# Reshaping an antibody Fv against an HPP family protein

The target was an HPP family protein from Alcanivoracaceae.

Target sequence: MKRIPAISALMTPFPWHLEASGTVAQARTLMMRQGIHHLPVTDSEHQVIGLVTLAALPDTPDALVDWVETVPCVDAHMRADQVLEMMAESHQSVVVIVHHDRLAGIFTWTDVCERFADHLREPFLPPDGDDAA

Starting Fv, with heavy and light chains each numbered sequentially: VH: EVQLQESGPSLVKPSQTLSLTCSVTGDSITDGFWSWIRKFPGNKLEYMGYIAGDRGAEYHPSLKSRISITRDTSKNQYYLQLNSVTTEDTATYYCASLLDFVWGAGTTVTVSS VL: DIVLTQSPATLSVTPGDSVSLSCRASQSVGRDIHWYQQKSHESPRLLIKYASTLQSGIPSRFSGSGSGTDFTLSINSVETEDFGMYFCQQMQGQQLTFGGGTKLEIK

In silico complex, binder last:
Amino acid sequence: MKRIPAISALMTPFPWHLEASGTVAQARTLMMRQGIHHLPVTDSEHQVIGLVTLAALPDTPDALVDWVETVPCVDAHMRADQVLEMMAESHQSVVVIVHHDRLAGIFTWTDVCERFADHLREPFLPPDGDDAA
Amino acid sequence: EVQLQESGPSLVKPSQTLSLTCSVTGDSITDGFWSWIRKFPGNKLEYMGYIAGDRGAEYHPSLKSRISITRDTSKNQYYLQLNSVTTEDTATYYCASLLDFVWGAGTTVTVSS
Amino acid sequence: DIVLTQSPATLSVTPGDSVSLSCRASQSVGRDIHWYQQKSHESPRLLIKYASTLQSGIPSRFSGSGSGTDFTLSINSVETEDFGMYFCQQMQGQQLTFGGGTKLEIK
């Protein structure tokens, strides 16, 4: 019987993040340079306080904390199927993953699409898969 | 509580593959991030890579062409393979859970003919 | 990619001196800096996590400060057991790097 992995097997680990004391300009610069759309925000204890989304951040001198939105957080041990069900039922396109209450990862609708595309490719491997050397 | 222990050969010849095992007790390797780190003579530390989940291995770019990190969840072990070693790969190798800040005791590997 | 630069490379002091060790990141890492001590023939020992949080069991003479790119490990009144190597470390953006280390040695 196939084992269902924990969300830690599918997530993007150790994501870029900023502390709440940062600025919108810093967040925008980081996200644009790294090509990411979602940025976890942490407090001075490295606990996740929320998320910012690049599309929602104007070019402004404002403090980052004023733009932070709440985000669902799940433990890295949570089964991936349960996380997918929660995202679908609650219409969440992003979840932040924690390990021992510290930021561990991020999992987005893009990750779902990439993982599912990878899954679909597995049945279509060439016959006799590996080349003999 | 979480404990990591490296095992493998202490001497490897140049051009061979270095293979090490990390045995984990006190937690399941299906969760968290399980890494390999080495310390060279001269006390320089180098992160080599990690594994998370079944297929989530990431490697330091300088090693990507010759490193592999894999796992066996039924044994609660993860592994390092480093191909085509040279004397410059002589180091103390550590396995570690960096999210938990727990390190193994380390194993010294000498690459020499 | 993120480079951590530690200075000085070697710091020679007398027990009882107070010292500061520097770690500078090539770009902002927020507070994602951790400090380790490593003595000869031992595994690295976590001292400070997330720039300033003292790890349980570590003497209060150790402290950390900084955010962004500039970080400091301070030792108030160095004791003989404090001599050894000190490393800073970060992990962000799937990049895990260590500084080159500072050797704290007896003068």
């Amino acid at each position: 019987m196939k084992r269902i992995p924990a969300i830690s097997a599918l997530m993007t680990p150790f994501p870029w993040h900023l502390e709440a004391s940062g600025t919108v300009a810093q967040a925008r610069t980081l996200m644009m340079r790294q090509g990411i759309h979602h940025l976890p925000v942490t407090d001075s204890e490295h606990q996740v306080i929320g998320l910012v989304t690049l599309a929602a951040l104007p070019d402004t001198p404002d403090a980052l904390v004023d733009w932070v939105e709440t985000v669902p957080c799940v433990d890295a041990h949570m089964r991936a199927d349960q996380v997918l069900e929660m995202m679908a039922e609650s219409h969440q396109s992003v979840v932040v993953i924690v390990h021992h209450d510290r930021l561990a990862g991020i999992f987005t609708w893009t990750d779902v699409c990439e993982r599912f595309a990878d899954h679909l490719r597995e049945p279509f491997l060439p016959p006799d898969g590996d080349d003999a050397a | 509580e979480v404990q990591l222990q490296e095992s493998g050969p202490s001497l490897v010849k140049p051009s061979q593959t270095l293979s090490l095992t990390c045995s984990v007790t006190g937690d399941s390797i299906t969760d968290g991030f399980w890494s390999w780190i080495r310390k060279f003579p001269g006390n320089k530390l180098e992160y080599m890579g990690y594994i998370a989940g079944d297929r989530g291995a990431e490697y330091h770019p300088s090693l990507k062409s010759r490193i592999s990190i894999t796992r066996d969840t039924s044994k609660n072990q993860y592994y390092l393979q480093l191909n085509s070693v040279t004397t410059e790969d002589t180091a103390t190798y550590y396995c570690a859970s960096l999210l938990d800040f727990v390190w193994g005791a380390g194993t010294t590997v000498t690459v020499s003919s | 990619d993120i480079v951590l630069t530690q200075s000085p490379a070697t710091l020679s002091v007398t027990p009882g001196d107070s010292v500061s060790l520097s770690c500078r990141a090539s770009q902002s890492v927020g507070r994602d800096i951790h400090w380790y001590q490593q003595k000869s023939h031992e595994s690295p020992r976590l001292l400070i996590k997330y720039a300033s949080t003292l790890q349980s069991g570590i003497p209060s003479r150790f402290s950390g400060s900084g955010s962004g790119t500039d970080f400091t490990l301070s030792i108030n009144s160095v004791e003989t057991e404090d001599f050894g190597m000190y490393f800073c470390q970060q992990m962000q953006g799937q990049q895990l790097t260590f500084g080159g280390g500072t050797k704290l040695e007896i003068k």

All structures and outcomes here were computational predictions, judged at the binding interface, and none was measured.

## The heavy-chain loops and light position 50

Against the starting baseline, heavy D31L with light Y50N was predicted to leave the Fv a far poorer binder. Heavy Asp31 had only grazed target Ala6 and Ser8, and the leucine rested against target His77 instead. Light Tyr50 had lain against target His46 and Arg102, whereas the shorter asparagine reached only His46. Losing an aromatic face beside an arginine may have been costly, but the effects of the two mutations could not be separated.

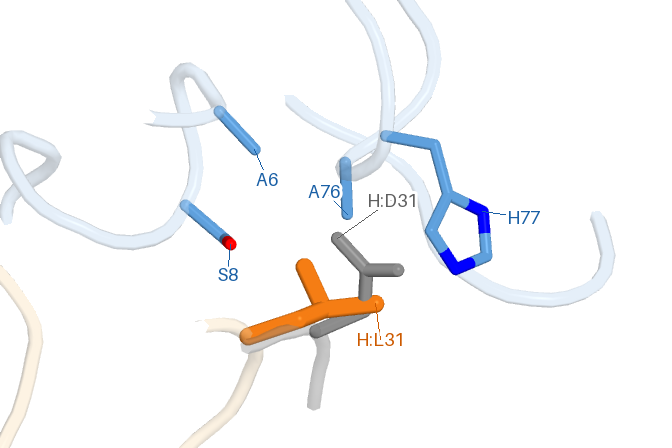
Heavy D31L, with the old side chain in gray, the new one in orange, and target Ala6, Ser8 and His77 in blue. Dashes in these pictures mark polar contacts in a single prediction; only those that persist from model to model count as bonds in the text.

Heavy Y50W, when placed in the baseline, left predicted binding about where it was. Tyrosine and tryptophan both leaned on target Pro13. Aromatic rings pair well with proline, and the larger ring apparently added little, so the tyrosine stayed.

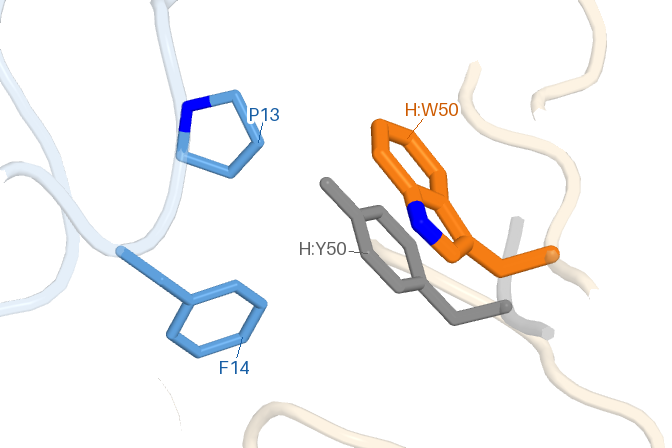
Heavy Y50W beside target Pro13 and Phe14.

Under the heavy D54L variant, interaction with the target was predicted to be favoured. In this second heavy-chain binding loop, CDR-H2, the aspartate had scarcely reached target Ala9. Leucine settled among target Pro5, Ala9 and Leu10, and its backbone hydrogen-bonded to that of Ala9. A nonpolar side chain probably suited this patch better than a charge, which is costly to remove from water. Elsewhere, heavy Arg55 gained a salt bridge to target Asp111, while light Arg31 lost one to target Glu19. This variant became the baseline.

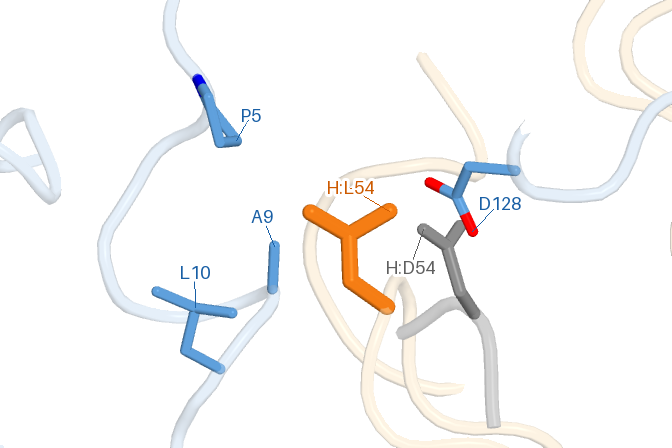
Heavy D54L near target Pro5, Ala9 and Leu10, with the old binder laid onto the new pose.

Heavy A52R/E58R likely made the Fv a tighter binder than the baseline, according to the prediction. Heavy Ala52 had made no lasting contact, but arginine was long enough to hydrogen-bond to the backbone of target Met11. Heavy position 58 had no consistent partner before or after, and heavy Arg55 added a salt bridge to target Glu114. Although heavy Arg52 made the visible contact, the charge reversal at 58 could also have mattered. Both mutations were carried forward.

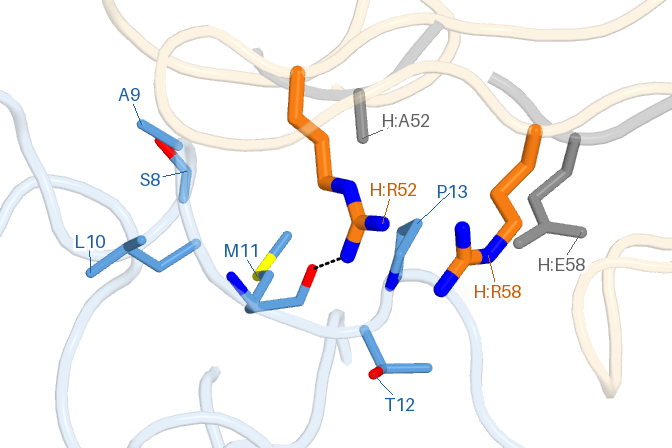
Heavy A52R/E58R with the target stretch from Ser8 to Pro13.

## CDR-H2 and the light-chain loops

For heavy R52S/L54D with light Q92L/Q95R, computed binding was far lower than the baseline's. Heavy Ser52 lost the bond to target Met11. Heavy Asp54 formed a salt bridge with target Arg115 but let go of target Pro5 and Leu10. Light Leu92 still lay against target Trp16 and His17, without glutamine's hydrogen bond to the His17 backbone, and light position 95 touched Trp16 either way. The new charge pair seemingly could not make up for the combined losses.

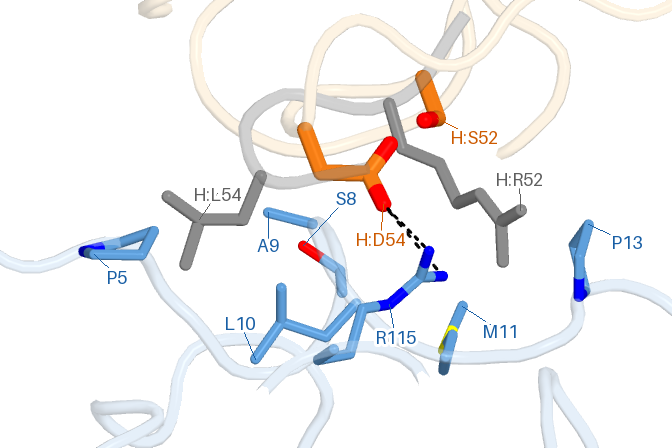
Heavy R52S/L54D with target Pro5, Ala9, Leu10, Met11 and Arg115.

Heavy S28W/L54Q was evaluated with light G30Y/G93Y. This variant was predicted to bind far more weakly than the baseline. Heavy Trp28 and light Tyr30 reached target Arg3 and Leu18, respectively, from positions that had made little contact. However, heavy Gln54 kept its backbone bonds while packing only against target Leu10. Light Tyr93 met target Trp16 but lost glycine's main-chain hydrogen bond with target Phe14. Added bulk appeared a poor exchange for the earlier fit.

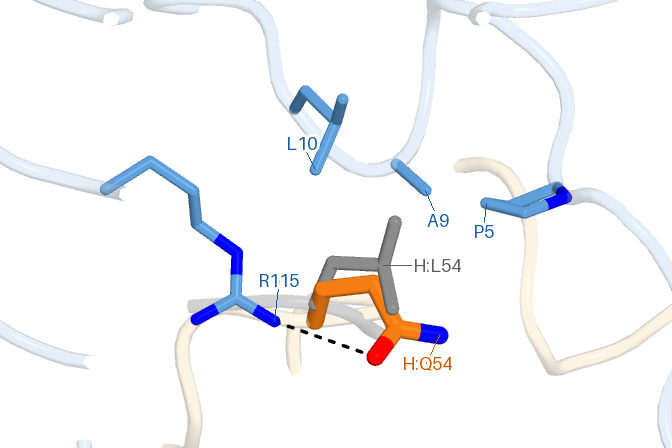
Heavy L54Q among target Pro5, Ala9, Leu10 and Arg115.

Against the baseline, heavy F33V with light G30V/Q92Y/Q94G was predicted to yield a better binder. Light Val30 nestled against target His17, Leu18 and Glu19, where glycine had only brushed Glu19. Light Tyr92 preserved the contacts with target Trp16 and His17, including the hydrogen bond. Light Gly94 gave up glutamine's contacts with target Thr12 and Pro13 but retained the main-chain bond to Phe14. Heavy Val33 kept target Pro13 and released Met11 and Phe14. The new packing at light position 30 was a plausible contributor, though no variant isolated it. All four mutations entered the baseline.

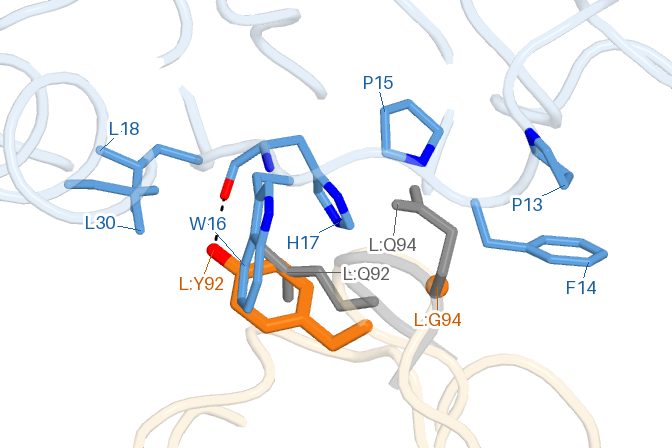
Light Q92Y/Q94G along target Pro13, Phe14, Trp16 and His17.

Heavy R52Y with light R31H/M91L/G93L, when placed in the baseline, caused a large unfavourable shift in predicted binding. Heavy Tyr52 stayed against target Pro13 but lost the bond to the Met11 backbone. Light His31 replaced a salt bridge to target Glu19 with a hydrogen bond. Light Leu91 still touched target Phe14, while light Leu93 traded its main-chain bond with Phe14 for contact with Trp16. The Fv also moved on the target, making any single cause hard to assign.

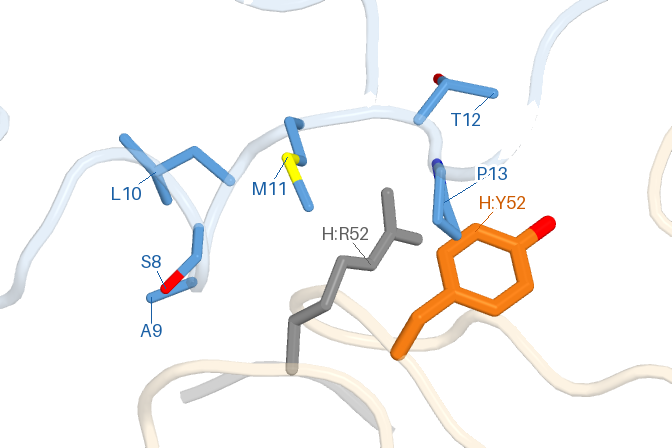
Heavy R52Y beside target Ala9, Met11 and Pro13.

Under the variant combining heavy L54D and light Y92E, the modelled interaction was disfavoured relative to the baseline. Heavy Asp54 again paired with target Arg115, this time keeping Pro5 and Leu10 but losing its packing against Ala9. Light Glu92 hydrogen-bonded to target His17 but no longer packed against it. Both mutations put a charge where an uncharged side chain had fitted, and the cost of shedding water may have outweighed the new polar contacts.

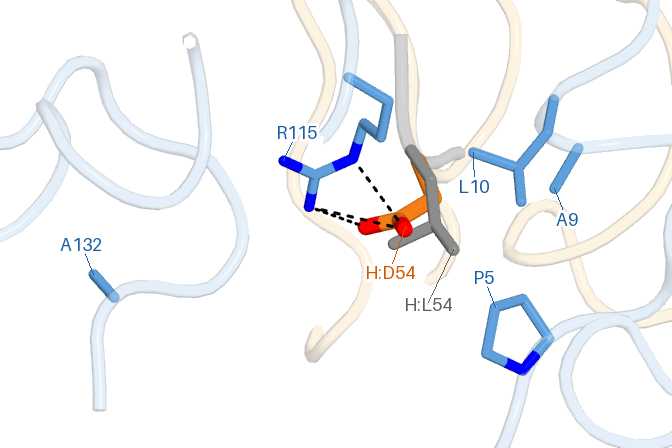
Heavy L54D with target Pro5, Ala9, Leu10 and Arg115.

## Backbone contacts and charged patches

Heavy G32R with light G94Y was expected to make the Fv a looser binder than the baseline. Both glycines had hydrogen-bonded through their backbones, heavy Gly32 to target Ser8 and light Gly94 to target Phe14. Their replacements lost those bonds and only skimmed the surface. Glutamine had earlier supported the bond at light position 94, so any difficulty there probably reflected tyrosine's shape more than a strict need for glycine.

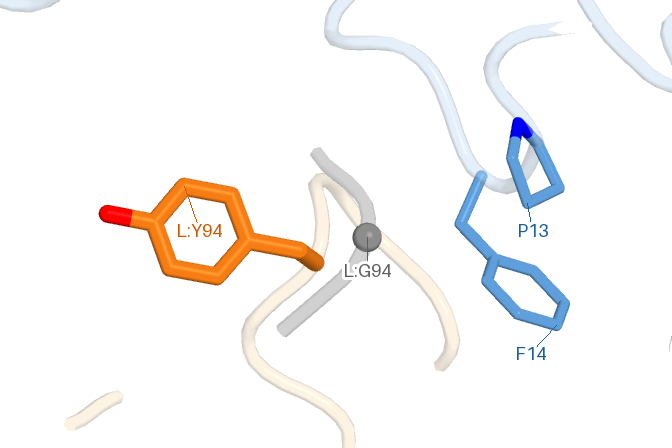
Light G94Y next to target Pro13 and Phe14.

For heavy R55K with light G93W, predicted binding was far lower than the baseline's. Heavy Lys55 maintained the salt bridges to target Asp111 and Glu114, but lost arginine's hydrogen bond to the target Leu10 backbone and its contact with Arg115. Light Trp93 kept the bond with target Phe14 and added contacts with Thr12, Pro15, Trp16 and Ile36. These contacts did not readily explain so large a drop. Every variant replacing light Gly93 fared far worse, hinting that the loop needed glycine's flexibility, although each also carried other mutations.

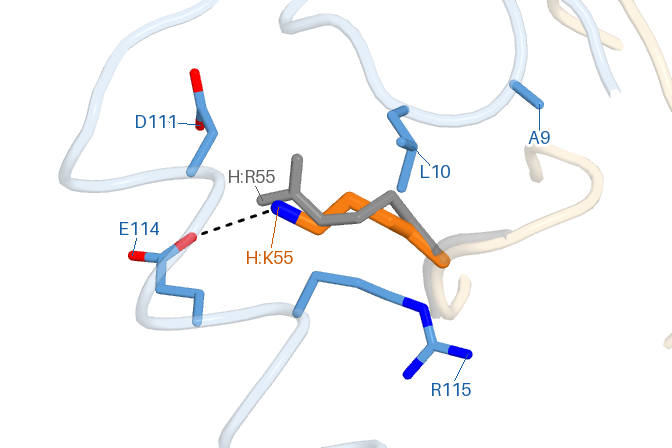
Heavy R55K with target Leu10, Asp111, Glu114 and Arg115.

Heavy G32I/Y50F was evaluated with light R31S/Y50P. This variant was computed to bind more weakly than the baseline. Heavy Ile32 touched target Ser8 without the backbone hydrogen bond, while heavy Phe50 remained against target Pro13. Light Ser31 offered target Glu19 a hydrogen bond in place of a salt bridge and no longer reached Ser44. Light Pro50 kept target His46 but exchanged packing against Arg102 for a backbone bond to it. Several of these losses may have added up.

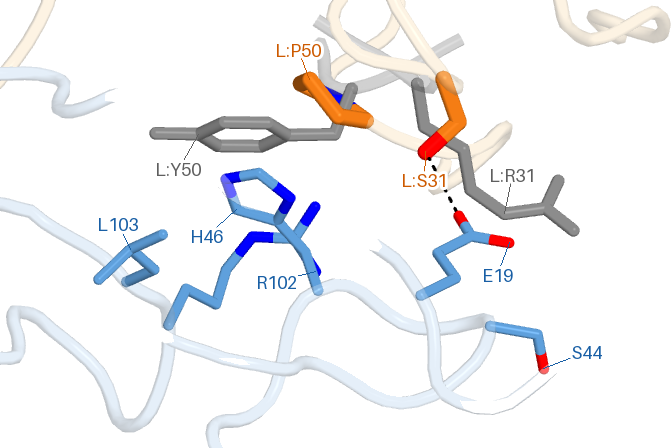
Light R31S/Y50P near target Glu19, Ser44, His46 and Arg102.

Against the baseline, heavy R55Y with light Y92M was predicted to give a poorer binder. Heavy Tyr55 retained only the contact with target Arg115, losing Leu10 and the salt bridges to Asp111 and Glu114. Light Met92 covered target Trp16 and His17 but, like leucine before it, lacked the bond to the His17 backbone. Packing alone apparently could not replace these polar interactions.

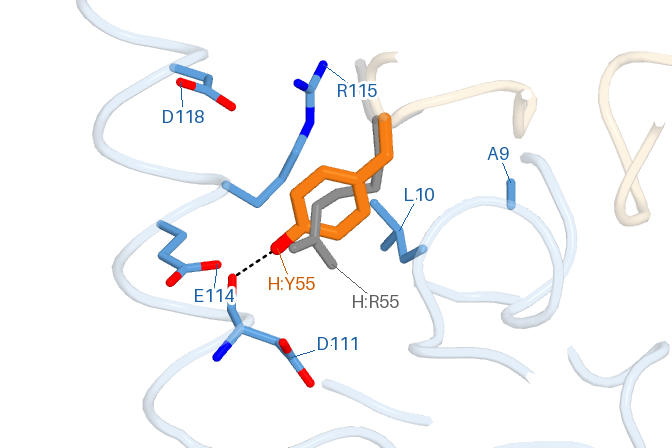
Heavy R55Y beside target Leu10, Asp111, Glu114 and Arg115.

## The target's N-terminus and Trp16

Heavy D31P, when placed in the baseline, shifted predicted binding unfavourably. By this stage heavy Asp31 formed a salt bridge with target Arg3, rested on Ala6 and hydrogen-bonded to its backbone. Proline made only glancing contact with target Ala6 and Ser8. As a lone mutation, it suggested that the aspartate's interactions were useful, though proline might also have constrained the loop.

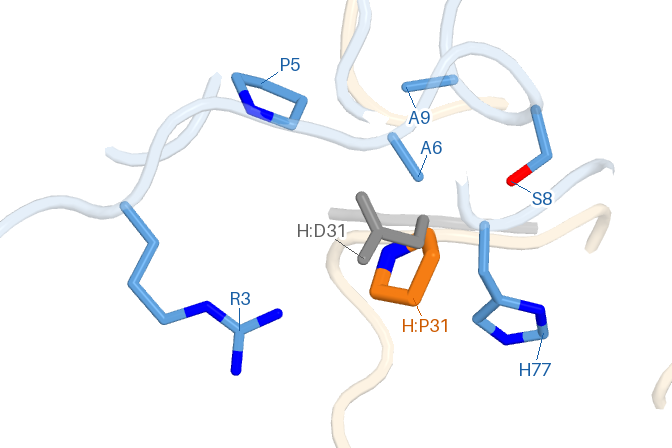
Heavy D31P near target Arg3, Ala6 and Ser8.

Under the light Y92W variant, the modelled interaction was essentially unaffected. Tryptophan reproduced tyrosine's packing against target Trp16 and His17 and its bond to the His17 backbone. It also reached target Leu30, with no evident benefit, so the baseline kept tyrosine.

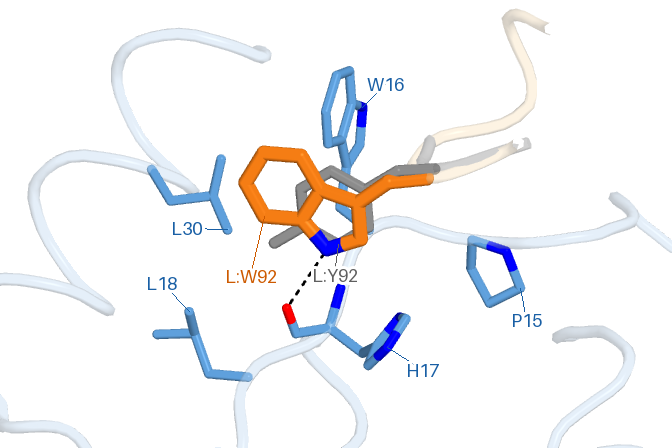
Light Y92W with target Trp16, His17 and Leu30.

## The whole interface

The best design carried heavy F33V/A52R/D54L/E58R and light G30V/Q92Y/Q94G. It was predicted to bind far better than the starting Fv, and its interface was modelled with confidence.

Final sequence: VH: EVQLQESGPSLVKPSQTLSLTCSVTGDSITDGVWSWIRKFPGNKLEYMGYIRGLRGARYHPSLKSRISITRDTSKNQYYLQLNSVTTEDTATYYCASLLDFVWGAGTTVTVSS VL: DIVLTQSPATLSVTPGDSVSLSCRASQSVVRDIHWYQQKSHESPRLLIKYASTLQSGIPSRFSGSGSGTDFTLSINSVETEDFGMYFCQQMYGGQLTFGGGTKLEIK

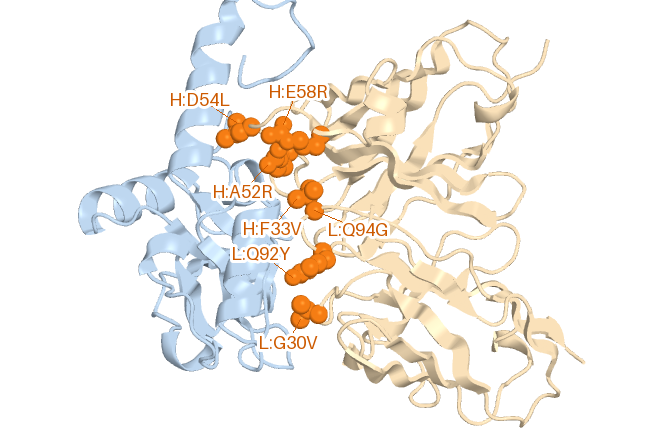
The final complex, with the target in pale blue, the binder in pale orange and the side chains that differ from the start as orange spheres.

On the heavy chain, the predictions favoured nonpolar Leu54 against target Pro5, Ala9 and Leu10, and acidic Asp31 beside target Arg3, each supported by a single mutation. Combined variants pointed to Arg52 for reaching the target backbone, and to Arg55 for doing so while pairing with target Asp111 and Glu114. Either tyrosine or tryptophan served at heavy position 50 against target Pro13.

On the light chain, they favoured an aromatic residue able to donate a hydrogen bond at position 92, beside target Trp16 and His17. Less directly, they supported Val30 against target His17 to Glu19, positively charged Arg31 opposite target Glu19, and Tyr50 against target His46 and Arg102.

The predictions argued against polar or acidic residues at heavy position 54, against replacing the interface arginines, and against bulky side chains in place of heavy Gly32, light Gly93 and light Gly94. Those glycines bonded to the target through their backbones, and variants that enlarged them fared worse even when they gained contacts.